# Reviewing a nanobody designed against a Bacteroidota endonuclease

The starting design was a nanobody (VHH) that sat across exposed strands of an endonuclease from Bacteroidota, possibly one domain of the enzyme. Both chains are numbered sequentially, without an antibody numbering scheme.

Target: MSEQQPYTVYALESESSGMLYIGFTEDVTRRLREHNAGKSKFTKGYRPWKLVYTEVVFGRKEARNREKFLKTSSGKKWLKEILKDGPIVQGIPASSADRE

Starting design: QVQLVESGGGLVQAGGSLRLACIASGRTSILGVMAWFRQAPGKEREFVAAISREGNSAYYGESVKGRFTISRDNAKNTVYLQMNRLKPEDTAVYFCAALRPYEVNVTTPSAYAFWGQGTQVTVSS

Modelled complex:
């Protein structure tokens, strides 16, 4: 129980094609950089990628199970519904423009 | 906008149990990880426990492992903290919090966008 560590289940959207890529990692910032640097053959042809969803779960098994669900048609439908309202922007500066 | 309201705090003898609840209202569809933090007088807020969006995985602070259980009922927009075998050092104001979308640092208070007002738990010896 105490050995469960956080993992990030994430979704990237291709800016060039709109394609979704779903994965999990312990370090989503580094992994996004790797995808956009062309370090993965699955994703290099659809660069650039933007991070559109993250979800933290606890334990590698739980991360893999959640990743598998999001890759299904039901999971993708759920994800699209969640994303239709866009990200929630916190701490917006007084002038516009610079939200994640 | 999300509002979080805690309840269930009170005075209890050492060795006893309490169950805290945190009810979310407003735009709850954006909620993912939920957590409990606590703050004793003169101390910084301390991470207690976090629960995944689906409620099927949890992560606990070192000092509460094996004694506290976090759970959630998404149909009721409610997160619970079952606190067993309470000790005087568990005395604190307990806060419910919601992790910011896209945030990953679950033990860090600055990663949380929405906070309740807190509920006092006092454990007497």
């Amino acid at each position: 129980m105490s050995e469960q560590q956080p993992y990030t289940v994430y979704a990237l959207e291709s800016e060039s094609s709109g394609m979704l890529y779903i994965g999990f990692t312990e370090d989503v910032t580094r992994r996004l950089r790797e995808h956009n640097a062309g370090k993965s053959k699955f994703t290099k042809g659809y660069r650039p990628w933007k991070l559109v969803y993250t979800e933290v779960v606890f334990g590698r098994k739980e991360a893999r199970n959640r990743e598998k669900f999001l890759k299904t048609s039901s999971g993708k439908k759920w994800l699209k519904e969640i994303l239709k309202d866009g990200p929630i922007v916190q701490g917006i500066p007084a002038s516009s423009a610079d939200r994640e | 906008q999300v509002q979080l309201v805690e309840s269930g705090g009170g005075l209890v003898q050492a060795g006893g149990s309490l169950r805290l609840a945190c009810i979310a209202s407003g735009r709850t569809s954006i909620l993912g990880v939920m957590a409990w933090f606590r703050q004793a007088p003169g101390k910084e807020r301390e991470f207690v426990a976090a629960i995944s969006r689906e409620g099927n995985s949890a992560y606990y602070g070192e000092s509460v492992k094996g004694r506290f259980t976090i759970s959630r009922d998404n149909a009721k927009n409610t997160v619970y903290l079952q606190m067993n075998r309470l000790k005087p050092e568990d005395t604190a104001v307990y806060f419910c919090a919601a992790l910011r979308p896209y945030e990953v640092n679950v033990t860090t208070p600055s990663a949380y966008a929405f906070w309740g007002q807190g509920t006092q738990v006092t454990v007497s010896s």

The binder's Ala50, Ser52, Ser57 and Tyr59, in CDR2, and Val106, in CDR3, gathered around the target's Phe58. Binder Val33 and Val104 rested on target Val56, and binder Glu54 formed a salt bridge with Arg66 on a target helix. All structures here were computed, and every outcome is a prediction from a modelled interface rather than a measurement. Each candidate was made from the best design so far and compared with it.

## Ser57Arg

With Ser57Arg, the complex was predicted to form far less readily. This CDR2 serine had hydrogen-bonded to the backbone of target Phe58 and packed against Phe58 and Glu62. The arginine variant could not be placed reliably. Although the target glutamate offered an opposite charge, the site probably had too little room for so long a side chain.

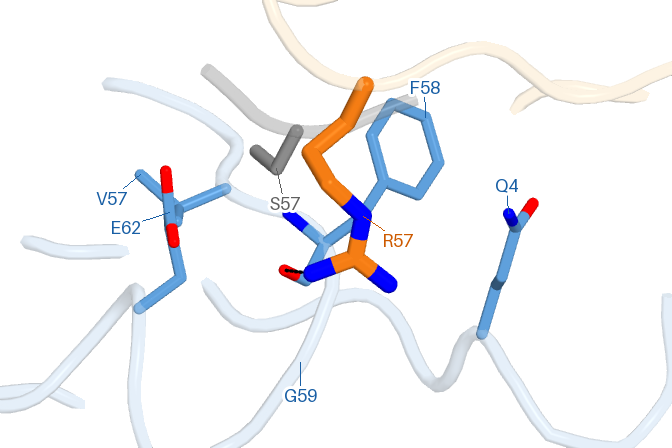
Ser57Arg near target Phe58 and Glu62, with the old side chain gray, the new one orange and target residues blue. The close-ups each come from a single predicted structure, whose polar contacts are dashed; some don't hold up in repeat predictions, and the text doesn't count them.

## Ser29Pro/Ser52Thr

In the Ser29Pro/Ser52Thr variant, the predicted interaction was weakened. Binder Ser29, in CDR1, had no lasting target contact, while Ser52 lay against target Val57 and Phe58. The model settled on no dependable arrangement. Threonine's extra methyl may have crowded the strand, or proline may have constrained CDR1; the two effects could not be separated.

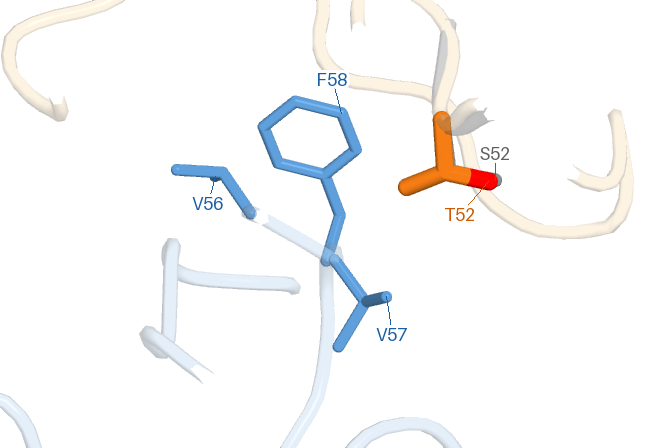
Ser52Thr, laid onto the earlier design's pose, beside target Val56, Val57 and Phe58.

## Glu54Gln

The complex bearing Glu54Gln was predicted to be about as tight as with the best design so far. Removing this CDR2 charge ended both the salt bridge to target Arg66 and a likely repulsion from target Glu55. The binder shifted, bringing its Ile30 and Pro101 against target Gln90. These gains and losses may have cancelled, and glutamate was retained.

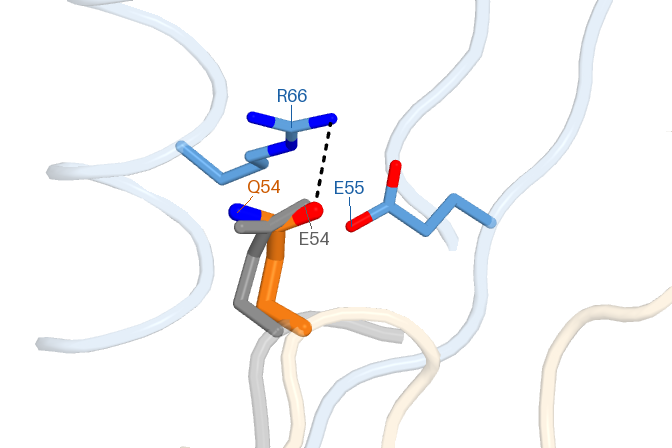
Glu54Gln beside target Glu55 and Arg66.

## Ser52Tyr/Tyr102Leu

The binder carrying Ser52Tyr/Tyr102Leu was predicted to form its complex much less readily. No trustworthy pose emerged. A bulky ring had replaced the serine against target Val57 and Phe58, while CDR3 lost a tyrosine that only grazed target Thr54 and Pro87. Crowding at binder position 52 was plausible, though either change could have contributed.

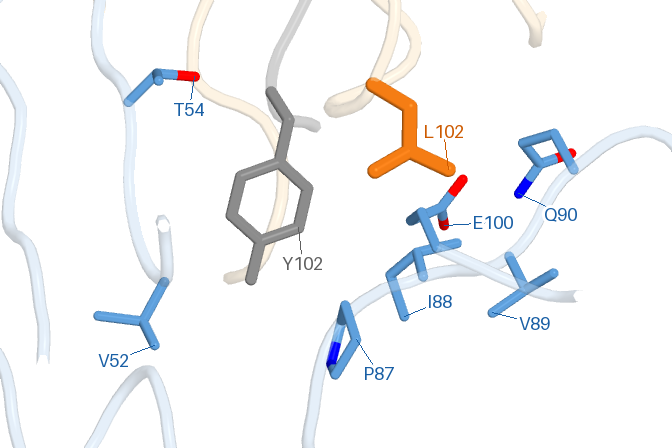
Tyr102Leu, laid onto the earlier design's pose, near target Thr54 and Pro87.

## Ser29Tyr/Val104Thr

In the Ser29Tyr/Val104Thr variant, the modelled interaction was strengthened, and this candidate became the best design so far. The binder's new Tyr29 brushed target Ile82 and Asp85, where serine had made no regular contact. Thr104, similar to valine in shape but more polar, kept the packing on target Thr8 and Val56. Such small differences did not clearly explain the gain or show which change produced it.

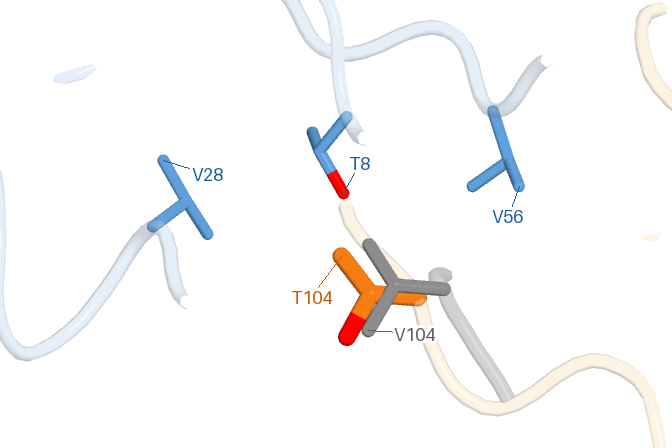
Val104Thr beside target Thr8, Val28 and Val56.

## Arg53Asn/Pro101Trp

The complex bearing Arg53Asn/Pro101Trp was predicted to be far looser. In CDR2, the shorter asparagine still met target Glu55 but lost arginine's reach to Trp78. In CDR3, Trp101 made a backbone hydrogen bond to target Thr54, which proline had hardly touched, but binder Tyr102 came off target Tyr53. Exchanging a rigid proline for a large ring may have disturbed the loop, although that change was not isolated.

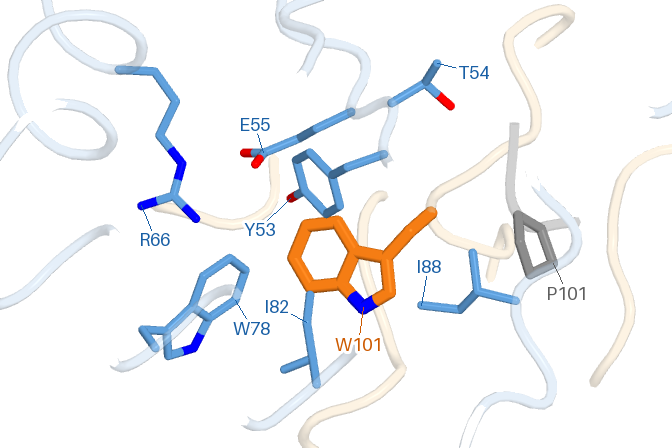
Pro101Trp near target Tyr53, Thr54 and Glu55.

## Ala58Met/Arg100Trp

With Ala58Met/Arg100Trp, the complex was expected to form less readily. Binder position 58, in CDR2, remained at the fringe of target Gln4 and Phe58. In CDR3, tryptophan packed on target Ile92 and Arg99, where arginine had only skimmed Ile92, and binder Tyr102 gained contact with target Val89. The added contacts left the decline unexplained.

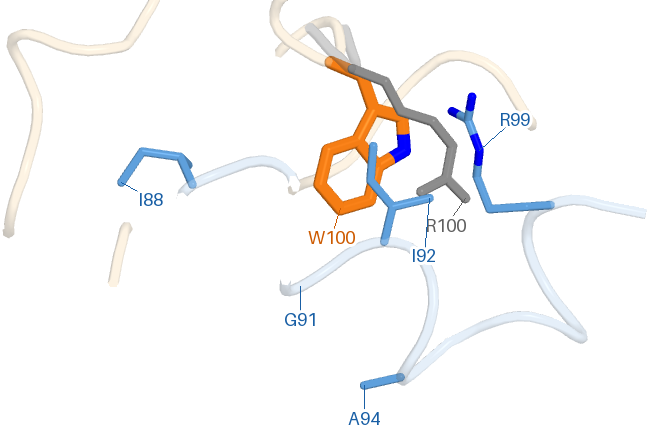
Arg100Trp near target Ile92 and Arg99.

## Asn56Gly/Glu103Asp

In the Asn56Gly/Glu103Asp variant, the predicted interaction was weakened. Both binder positions stayed marginal, 56 beside target Glu62 and 103 beside target Val56, with the shorter aspartate no longer reaching Thr54. Binder Ser52 and Ser57 gained hydrogen bonds to Glu62, while Ser57 lost its packing there. Glycine may have made CDR2 more flexible, but the contacts gave no clear cause.

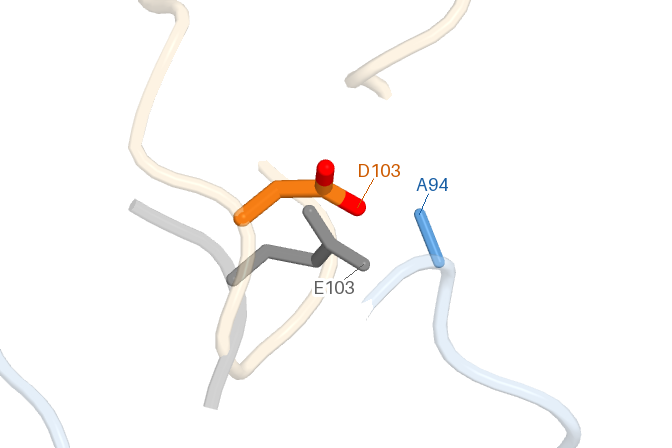
Glu103Asp, with target Ala94 drawn.

## Ser52Val

The complex bearing Ser52Val was predicted to be much looser than with the best design so far. Serine had fitted against target Val57 and Phe58, whereas valine left the binder without a reliable placement. This single change agreed with the threonine and tyrosine candidates. Since threonine kept a hydroxyl, excess bulk was the simplest explanation covering all three.

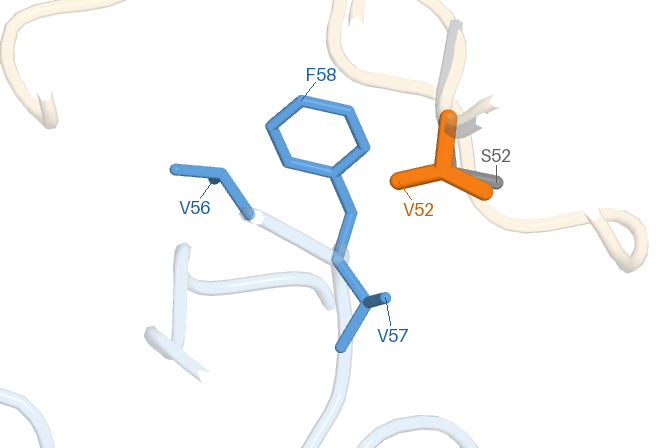
Ser52Val, laid onto the earlier design's pose, beside target Val56, Val57 and Phe58.

## Thr104Phe/Ser110Pro

The binder carrying Thr104Phe/Ser110Pro was predicted to form its complex less readily. Phenylalanine left threonine's place on target Thr8 and Val56 and lay against Val28 instead. The pose moved, and binder Tyr102 picked up target Val89. The ring was probably too large for the original site, though Pro110, away from the target like the serine before it, could have altered CDR3.

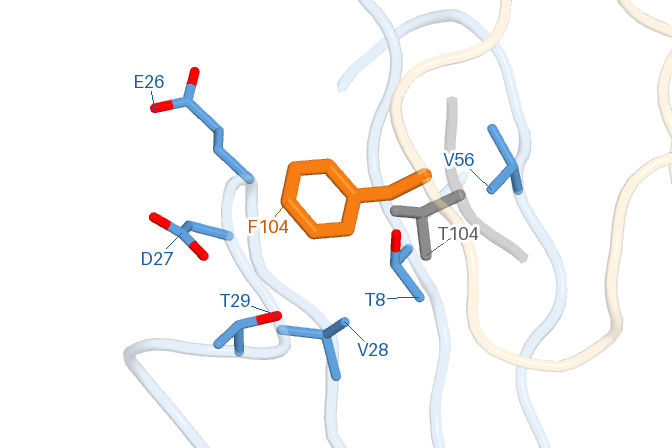
Thr104Phe near target Thr8, Val28 and Val56.

## Gly32Asn

In the Gly32Asn variant, the computed interaction was strengthened, making it the best design so far. This CDR1 glycine had offered no consistent contact, whereas asparagine hydrogen-bonded to target Tyr53. A short amide seemed well suited to the polar groups along this strand, and its bond apparently outweighed the loss of binder Ser52's packing on target Val57.

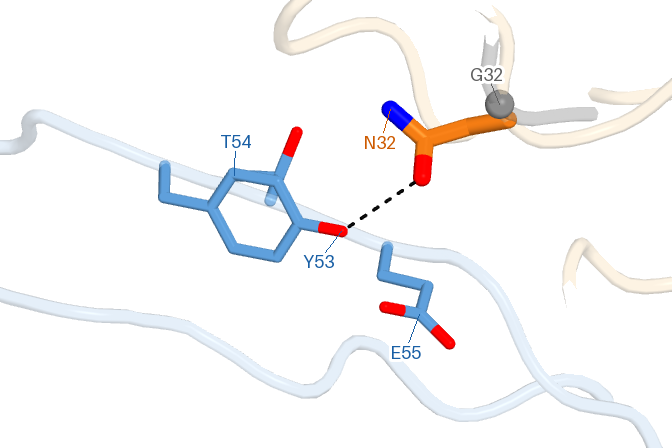
Gly32Asn beside target Tyr53, Thr54 and Glu55.

## Tyr59Gln

The complex bearing Tyr59Gln was predicted to be about as tight as before. Glutamine kept this CDR2 position against target Phe58 and added a hydrogen bond to the backbone of target Gln4. An aromatic ring therefore seemed optional here, but without a clear gain the tyrosine stayed.

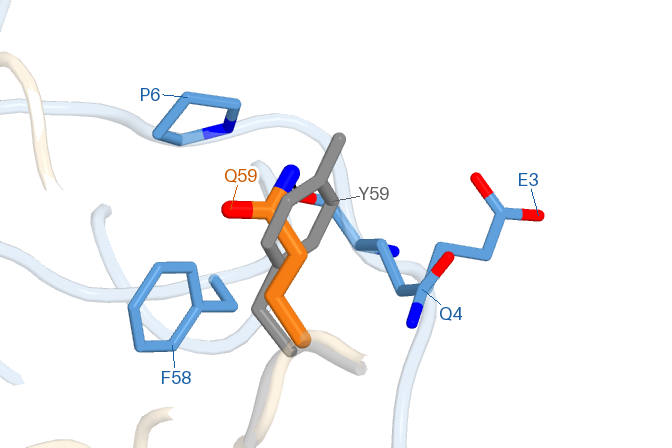
Tyr59Gln near target Gln4, Pro6 and Phe58.

## Arg27Ser/Leu99Val

With Arg27Ser/Leu99Val, the complex was predicted to form more readily, and both changes were carried forward. Neither new residue held a target contact, although the binder's Leu99, in CDR3, had grazed target Val56. Binder Asn32 switched its hydrogen bond from target Tyr53 to the backbone of Thr54, binder Arg53 took up a bond to Tyr53, and binder Tyr102 stopped packing on Thr54. The benefit was probably indirect, from the loops settling differently, and could not be assigned to either change.

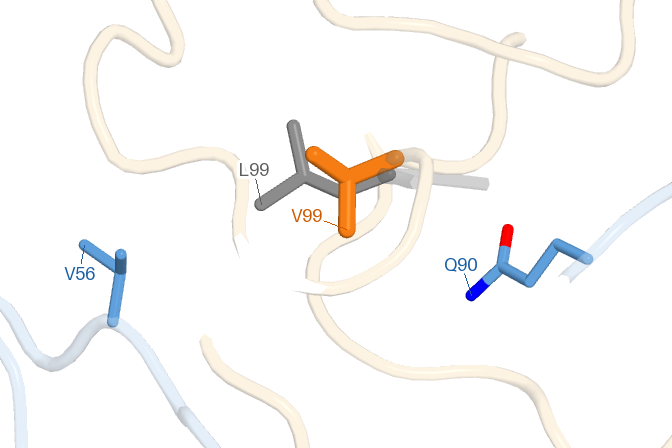
Leu99Val, with target Val56 and Gln90 drawn.

## Arg53Leu

In the Arg53Leu variant, the predicted interaction was preserved. Leucine still packed on target Glu55 but gave up the bond to Tyr53 and the contact with Trp78. As the pose shifted, binder Phe114 met target Val89 and binder Tyr102 lost its bond to the backbone of target Val52. Removing a positive charge near target Arg66 may have offset the losses. Arginine was kept.

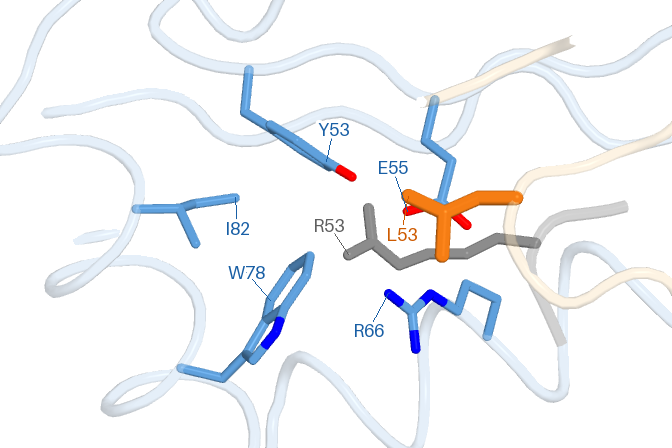
Arg53Leu near target Tyr53, Glu55, Arg66 and Trp78.

## Pro101Tyr/Thr104Met

The complex bearing Pro101Tyr/Thr104Met was predicted to be far looser. Binder position 101 moved from target Val89 to Gln90 and Gly91, and position 104 from Thr8 to Pro6, Tyr7 and Glu26. The binder repositioned and made new contacts, but its Tyr102 lost target Leu51 and the Val52 backbone bond, and its Arg53 lost the Tyr53 bond. Together, the larger side chains seemed to pull CDR3 off the strand.

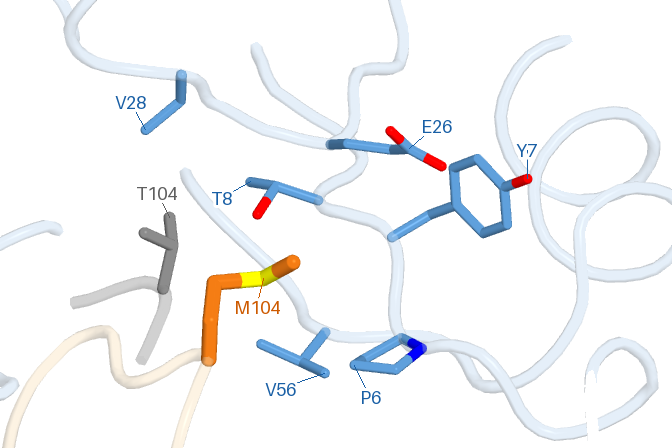
Thr104Met near target Pro6, Tyr7, Thr8 and Glu26.

## Pro101Trp/Glu103Tyr

The binder carrying Pro101Trp/Glu103Tyr was expected to form its complex much less readily. Tryptophan spread beyond target Val89 onto Gln90 and Gly91, while Tyr103 lost glutamate's faint contacts with target Thr54 and Val56. The pose shifted, separating binder Tyr102 from target Val52 and breaking binder Arg53's bond to target Tyr53. Every aromatic replacement of Pro101 had now accompanied a large predicted loss, though always alongside another change.

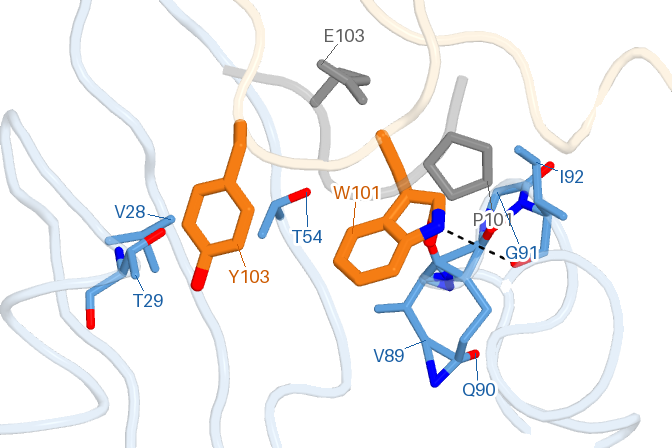
Pro101Trp/Glu103Tyr near target Thr54, Val89, Gln90 and Gly91.

## Arg53Leu/Thr108Asp

In the Arg53Leu/Thr108Asp variant, the modelled interaction was essentially preserved, and neither change was adopted. Leucine again kept only the contact with target Glu55, while CDR3 position 108 stayed clear of the target. Binder Tyr102 lost its Val52 backbone bond and its packing on target Tyr53. As with Arg53Leu alone, those losses were tolerated, so they could not by themselves explain the large declines elsewhere.

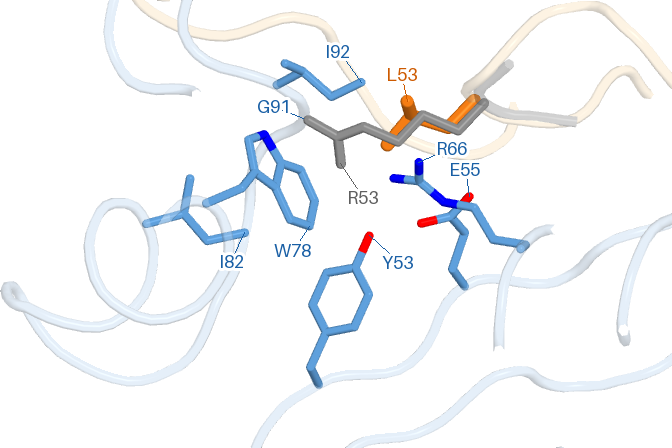
Arg53Leu near target Tyr53, Glu55, Arg66 and Trp78.

## Ala50Gly/Tyr102Asp

The complex bearing Ala50Gly/Tyr102Asp was predicted to be much looser. Binder Tyr102 had covered target Leu51, Val52 and Tyr53, with hydrogen bonds to Val52 and Thr54; aspartate lay against Val89 and Gln90 instead, in a shifted pose. Gly50 scarcely reached target Phe58, which binder Ser52 also left. Both changes removed nonpolar surface from the interface, and either could have been costly.

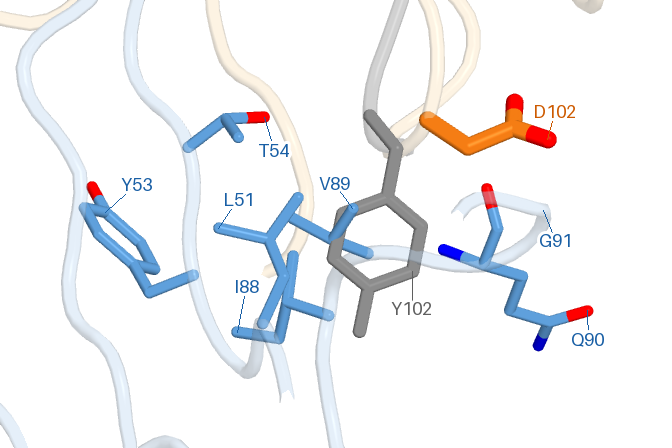
Tyr102Asp near target Leu51, Tyr53, Thr54, Val89 and Gln90.

## Val33Thr

With Val33Thr, the complex was predicted to form about as readily. This CDR1 valine had packed on target Val56, which the more polar threonine only brushed, and binder Ser52 lost contact with target Phe58. The similar shape apparently sufficed, but it offered no advantage and valine was retained.

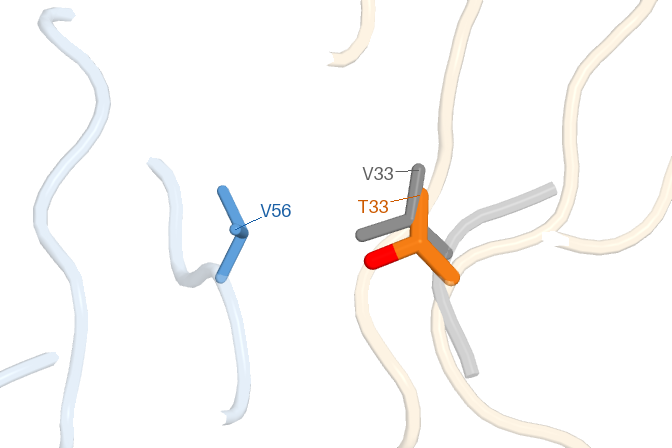
Val33Thr beside target Val56.

## The final design

The best design overall carried Arg27Ser/Ser29Tyr/Gly32Asn/Leu99Val/Val104Thr. It was predicted to bind far better than the starting design, and its interface was modelled with confidence.

Final design: QVQLVESGGGLVQAGGSLRLACIASGSTYILNVMAWFRQAPGKEREFVAAISREGNSAYYGESVKGRFTISRDNAKNTVYLQMNRLKPEDTAVYFCAAVRPYETNVTTPSAYAFWGQGTQVTVSS

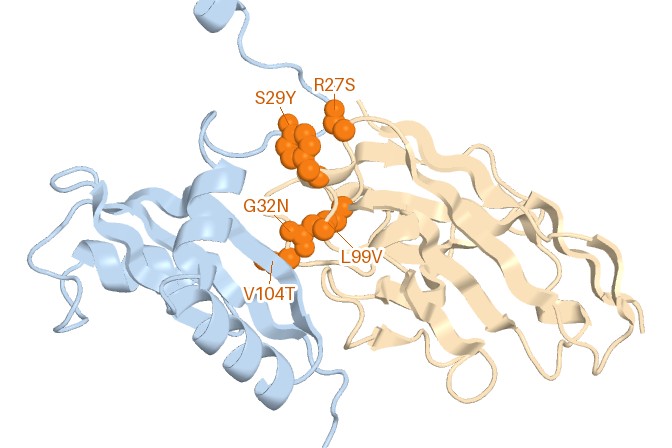
The final complex, with the target pale blue, the binder pale orange and side chains that differ from the start as orange spheres.

## What this target wants from a binder

The predictions favored a close fit along the target's surface from Leu51 to Phe58. Around target Phe58, they favored small side chains at binder positions 50, 52 and 57, supported by Tyr59 and Val106. The evidence was strongest for Ser52 and Ser57, where single larger replacements brought large predicted losses.

Farther along, they favored a short hydrogen-bonding residue at binder position 32, where asparagine reached the backbone of target Thr54. In CDR3, the preferred arrangement had Pro101 against target Val89, Tyr102 across target Leu51 to Tyr53, and a compact Thr104 on target Thr8, although these preferences rested on paired changes.

The predictions were more permissive at binder positions 33, 53, 54 and 59, where threonine, leucine, glutamine and glutamine, respectively, were about neutral. Even the salt bridge to target Arg66 appeared dispensable. They argued against enlarging binder positions 52, 57, 101 or 104, and against stripping the packing from positions 50 and 102 together. Extra contacts from bulky residues did not improve predicted binding when they drew the binder away from its fit on the target's strands.